Engineer: A tryptophan near the start of a helix stands out at this site, which is otherwise rich in alanine and other nonpolar residues. The target is a DUF3307 domain-containing protein from Micromonosporaceae, possibly just one domain of it, and the design is a 63-residue minibinder.

Target: MTAEQLTVQATFGVALLALLIGHQLGDHIAQTDRQAEHKAGAGWTGAKAMAGHLIGYHVTAAVVLAGTAYTLALPLSATGLAAGFGFSVVTHAILDRRRPVARLLRLTRSPAFVEQTSPVCGMYVADQALHWLALLVSALLIARL

Starting binder: SAEEFLKLFFRAVEKGDIAGMWAAAIGAMIPEDDVEFRERYIKRLENDEDSAEILKAGIDYFA

How do they fit together?

Analyst: Every structure and binding outcome here is predicted, and none is measured. The binder's first two helices lie across the target from A78 to I94, while a loop and its fourth helix meet the region around that tryptophan, W44. Each variant is compared with the parent, the best design so far.

Engineer: What does E3->D do in the binder's first helix?

Analyst: E3 has no lasting contact with the target. Computed binding goes up, and this variant becomes the parent. D3 keeps the negative charge on a shorter side chain and also stays clear of the target, so the contacts leave the gain unexplained.

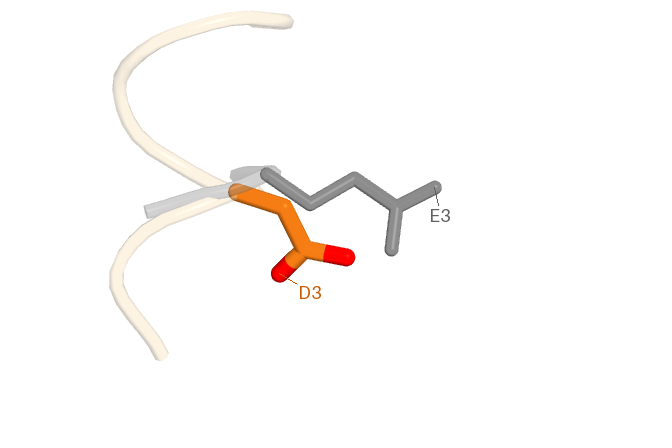
E3->D, with the old side chain gray and the new one orange; target residues are blue in these close-ups, though none is near enough to appear here. In every panel, a dashed line is a polar contact in that particular model; the text goes by what most predictions agree on, which may be fewer bonds.

Engineer: And E32->A, in the binder's loop?

Analyst: E32 only grazes the target's R97. With alanine, computed binding goes down, so E32 stays. A32 makes no consistent contact, and the loss may reflect removing a negative charge near an arginine.

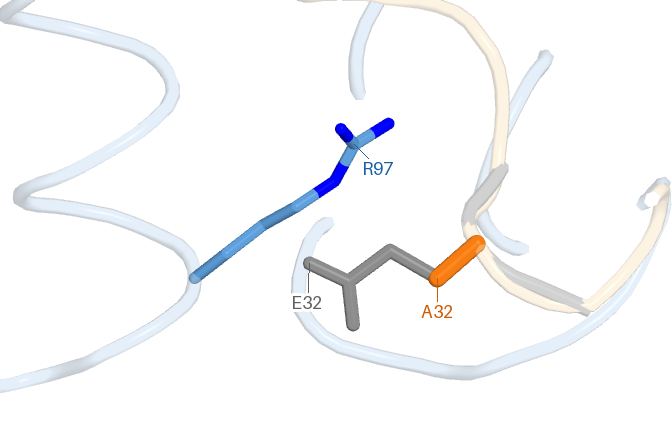
E32->A beside the target's R97.

Engineer: What about I18->V in the second helix?

Analyst: I18 rests against the target's A78, T79 and A82. Computed binding drops, and the parent is unchanged. Valine, one carbon smaller, still meets T79 and A82 but misses A78, suggesting that isoleucine's reach is useful.

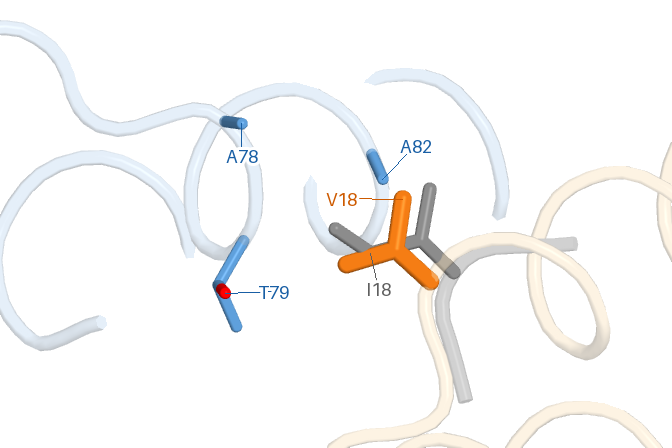
I18->V with target residues A78, T79 and A82.

Engineer: How does I18->F compare?

Analyst: It replaces the same isoleucine over A78, T79 and A82. Computed binding falls sharply, and I18 is retained. The variant has no reliable placement on the target. Taken with valine, this suggests a close fit that a smaller side chain underfills and a rigid ring cannot match.

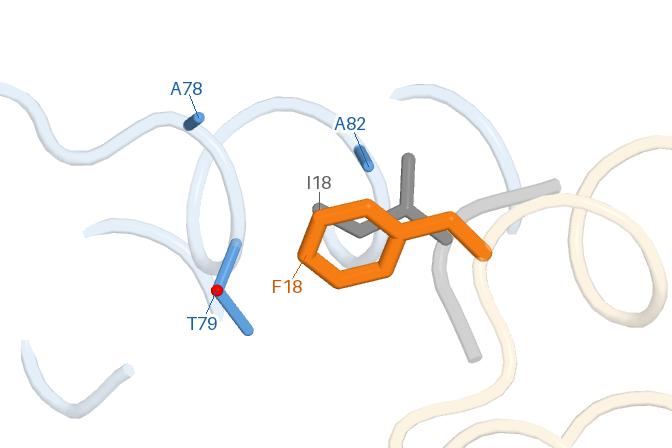
I18->F with target residues A78, T79 and A82.

Engineer: What happens with D33->S + F62->Y?

Analyst: The binder's D33 hydrogen-bonds to the backbone of target G43, and F62, in the fourth helix, touches W44 and A51 in this parent. Computed binding goes down, so neither is kept. S33 preserves the hydrogen bond and adds A42, while Y62 touches W44, A47 and A51. These contacts don't explain the decline, and either substitution could be responsible.

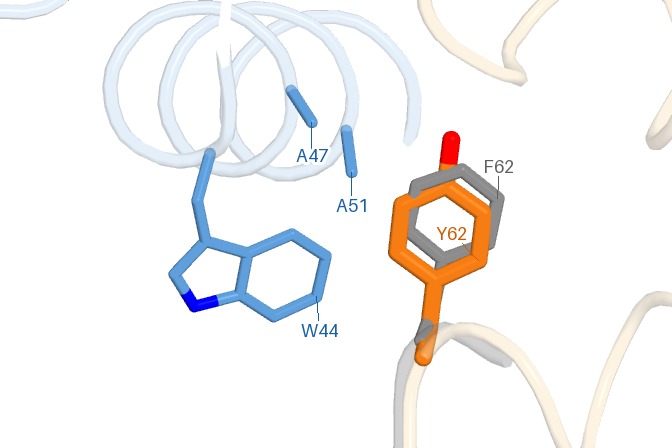
F62->Y with target residues W44, A47 and A51.

Engineer: What about A28->G in the second helix?

Analyst: A28 sits against the target's V90. There is a large drop in computed binding, and alanine stays. No convincing complex is predicted. Glycine removes a methyl group and makes a helix more flexible, so both packing and helix stability may suffer.

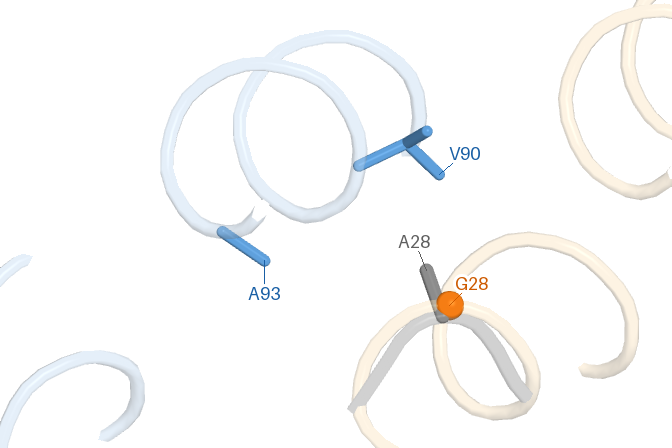
A28->G near target residues V90 and A93.

Engineer: And P31->S + D33->E, both in the loop?

Analyst: P31 leans on the target's A47, and D33 bonds to the G43 backbone. Computed binding goes up, and both join D3 in the new parent. S31 and E33 each touch G43 and hydrogen-bond to its backbone, with E33 also reaching A42. Elsewhere, the binder's Y61 gains a backbone hydrogen bond with W44, and F62 trades W44 for K48. Serine's hydroxyl and glutamate's extra length may seat the loop better, though their contributions can't be separated.

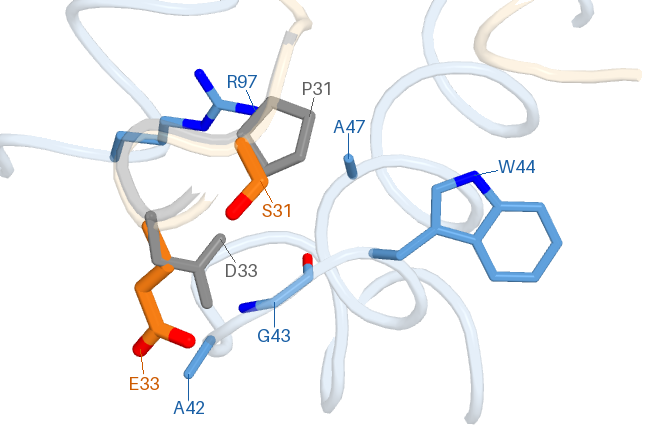
P31->S + D33->E with target residues A42, G43, W44, A47 and R97.

Engineer: How does D34->Q + F62->Y fare?

Analyst: The binder's loop residue D34 brushes W44, and F62 now lies against A47, K48 and A51. Computed binding goes down steeply, and the parent stands. Q34 has no stable contact, and Y62 retains only A51. S31 loses its hold on G43, and E33 packs there no longer. The binder's L6 gains contact with I94, but its R38 comes near the target's R97, a like charge. A disturbed loop could explain the loss, with neither substitution singled out.

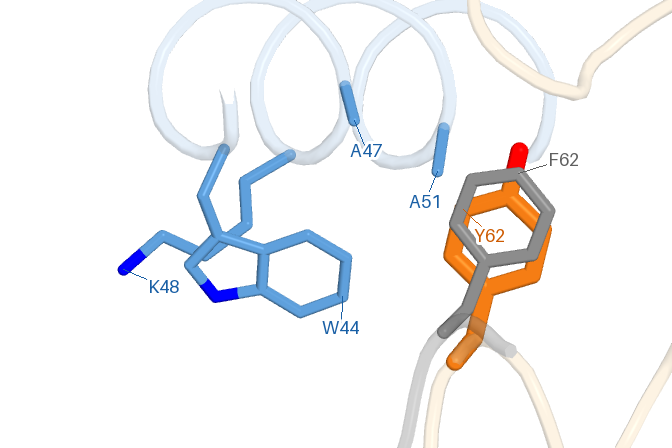
F62->Y with target residues W44, A47, K48 and A51.

Engineer: What does W22->I do in the second helix?

Analyst: W22 covers the target's A82 and F85. The variant's computed binding is far lower, so tryptophan remains. Its position on the target is uncertain. Isoleucine is hydrophobic too, but probably cannot replace the broad aromatic face next to F85.

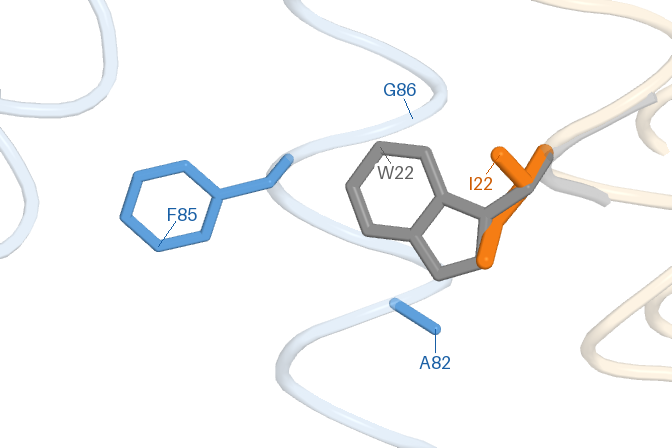
W22->I laid onto the parent's pose, with target residues A82, F85 and G86.

Engineer: And F62->D?

Analyst: F62's ring contacts the target's A47, K48 and A51. Computed binding plunges, and F62 is kept. There is no dependable model of the complex. Although K48 is positively charged, this patch seems to favor a nonpolar ring over a short acid, which is costly to shield from water.

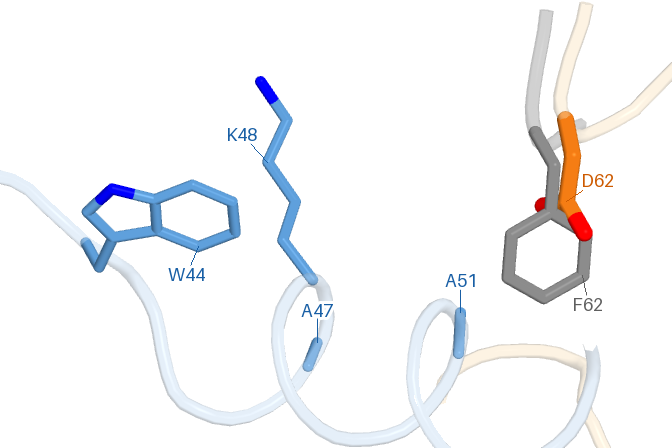
F62->D with target residues W44, A47, K48 and A51.

Engineer: What comes of F10->D + A28->I?

Analyst: F10, in the first helix, meets the target's F87. A28 touches V90 and now has a backbone hydrogen bond with R97. Together the substitutions send computed binding far down, and both are discarded. The binder finds no clear placement. Aspartate removes an aromatic contact and isoleucine may crowd V90, so either could be the cause.

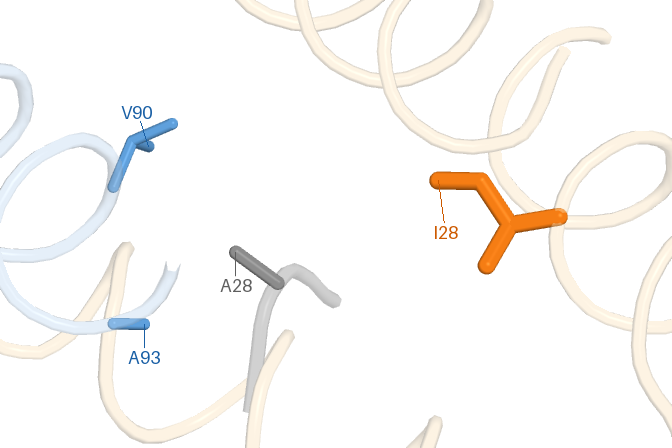
A28->I laid onto the parent's pose, with target residues V90 and A93.

Engineer: What about E33->D + F62->L?

Analyst: E33 touches the target's A42 and G43 and bonds to the G43 backbone, while F62 spans A47, K48 and A51. Computed binding declines heavily, leaving the parent in place. D33 only skims A42 and G43, without the hydrogen bond, and L62 keeps A47 and A51 but loses K48. Both side chains may fall short in this arrangement, although aspartate does make that bond in the starting loop.

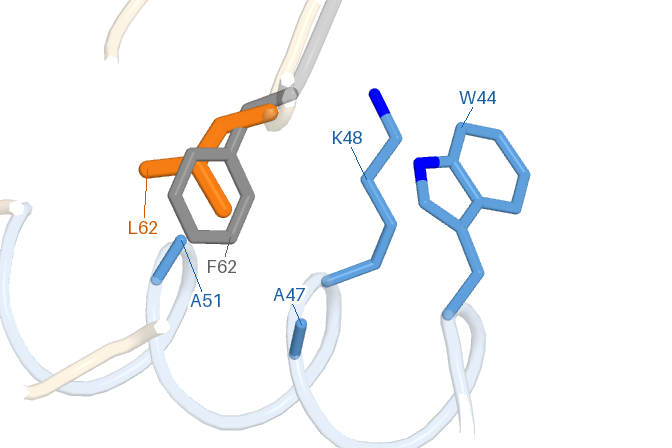
F62->L with target residues W44, A47, K48 and A51.

Engineer: And A25->V in the second helix?

Analyst: A25 nestles against the target's G86 and V89. Computed binding goes down a long way, so A25 stays. No trustworthy binding arrangement emerges. G86 has no side chain, letting the helices approach closely, and branched valine probably wedges them apart.

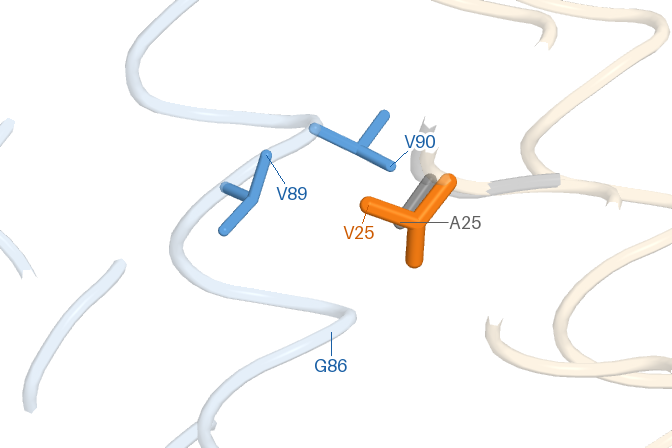
A25->V with target residues G86, V89 and V90.

Engineer: How about A25->G + Y61->Q?

Analyst: A25 has those same neighbors, G86 and V89. The binder's Y61 lies against W44 and shares a backbone hydrogen bond with it. The pair brings a steep fall in computed binding and is not carried forward. The predicted placement is again unreliable. Glycine may leave a gap or loosen the helix, and glutamine gives up the ring beside W44, but the effects can't be told apart.

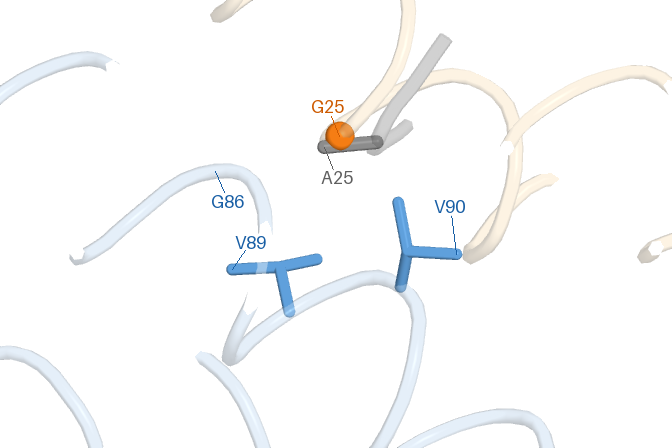
A25->G with target residues G86, V89 and V90.

Engineer: What does A2->S do at the start of the first helix?

Analyst: A2 touches the target's I94. Computed binding holds about level, and the parent keeps alanine. S2 also touches I94, so the added hydroxyl appears to be tolerated without contributing much.

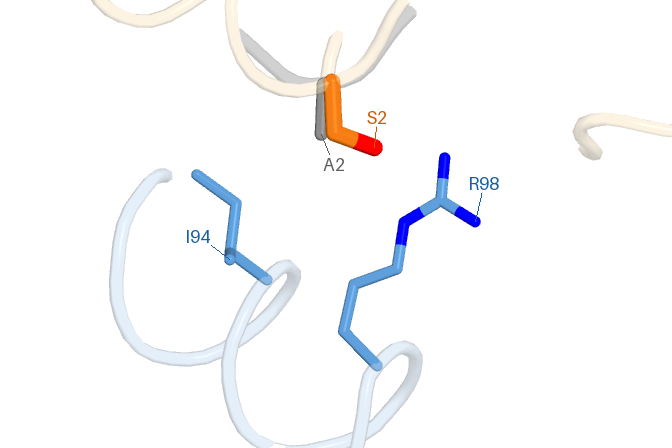
A2->S with target residues I94 and R98.

Engineer: And A2->D?

Analyst: This replaces the same alanine beside I94. Computed binding rises, and the variant becomes the parent. D2 keeps the I94 contact and forms salt bridges with the target's R97 and R98. Since neutral serine makes little difference, the negative charge is the likely source of the gain.

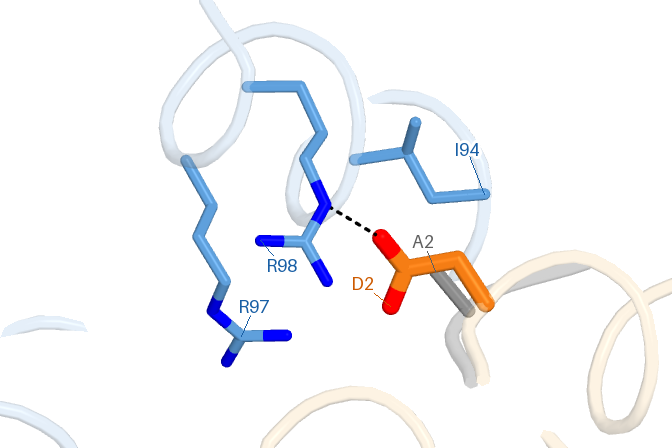
A2->D with target residues I94, R97 and R98.

Engineer: What happens with D2->T + M29->W?

Analyst: D2 touches I94 and pairs with R97 and R98, while M29, in the second helix, fits among the target's A51, L54 and V89. Computed binding goes down sharply, and neither is adopted. The complex cannot be modelled with any certainty. Threonine lacks the charge for salt bridges, and tryptophan may be too bulky where flexible methionine fits, but neither is tested alone.

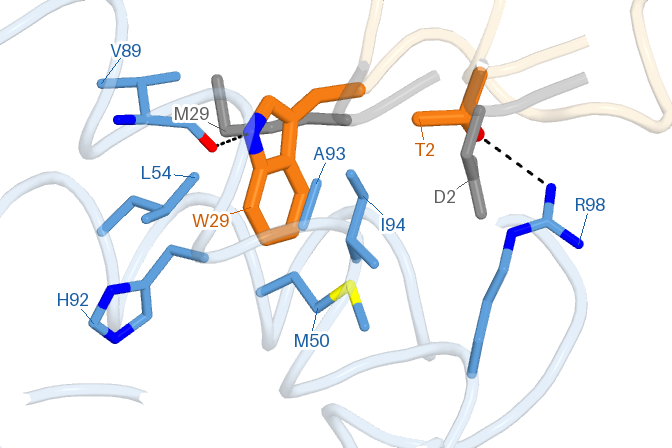
D2->T + M29->W with target residues including L54, V89, I94 and R98.

Engineer: Which design comes out best overall?

Analyst: The one carrying A2->D + E3->D + P31->S + D33->E. Its computed binding is far above the starting design's, and its interface is predicted with confidence.

Final binder: SDDEFLKLFFRAVEKGDIAGMWAAAIGAMISEEDVEFRERYIKRLENDEDSAEILKAGIDYFA

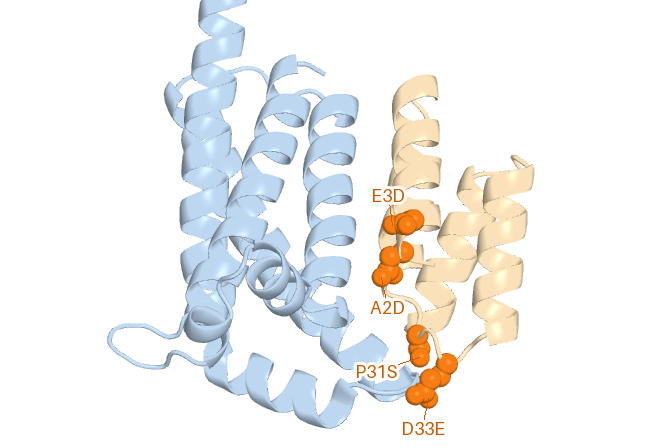
The whole final complex, with the target pale blue, the binder pale orange and the side chains that differ from the start as orange spheres.

Engineer: So what does this target want from a binder?

Analyst: The predictions favor a closely fitted nonpolar center. On the binder, that means isoleucine at 18 over the target's A78, T79 and A82, tryptophan at 22 beside F85, and alanines at 25 and 28 against G86, V89 and V90. The binder's L6, F9, F10, M21 and M29 complete that surface, though none is varied alone. Its Y61 meets W44, and phenylalanine is preferred at 62 against A47, K48 and A51.

Around the edges, they favor polar partners. The binder's S31 and E33 together hold the target's G43 backbone. An acid at 2 pairs with R97 and R98, and E32 also forms a salt bridge with R98 in the final model. Aspartate at 3 is favored for reasons the contacts don't reveal.

The predictions argue against resizing I18, shrinking W22, adding bulk at 25, putting glycine at 28, removing the acid at 32 or placing one at 62. Tyrosine and leucine at 62 fare poorly too, but appear only alongside other substitutions.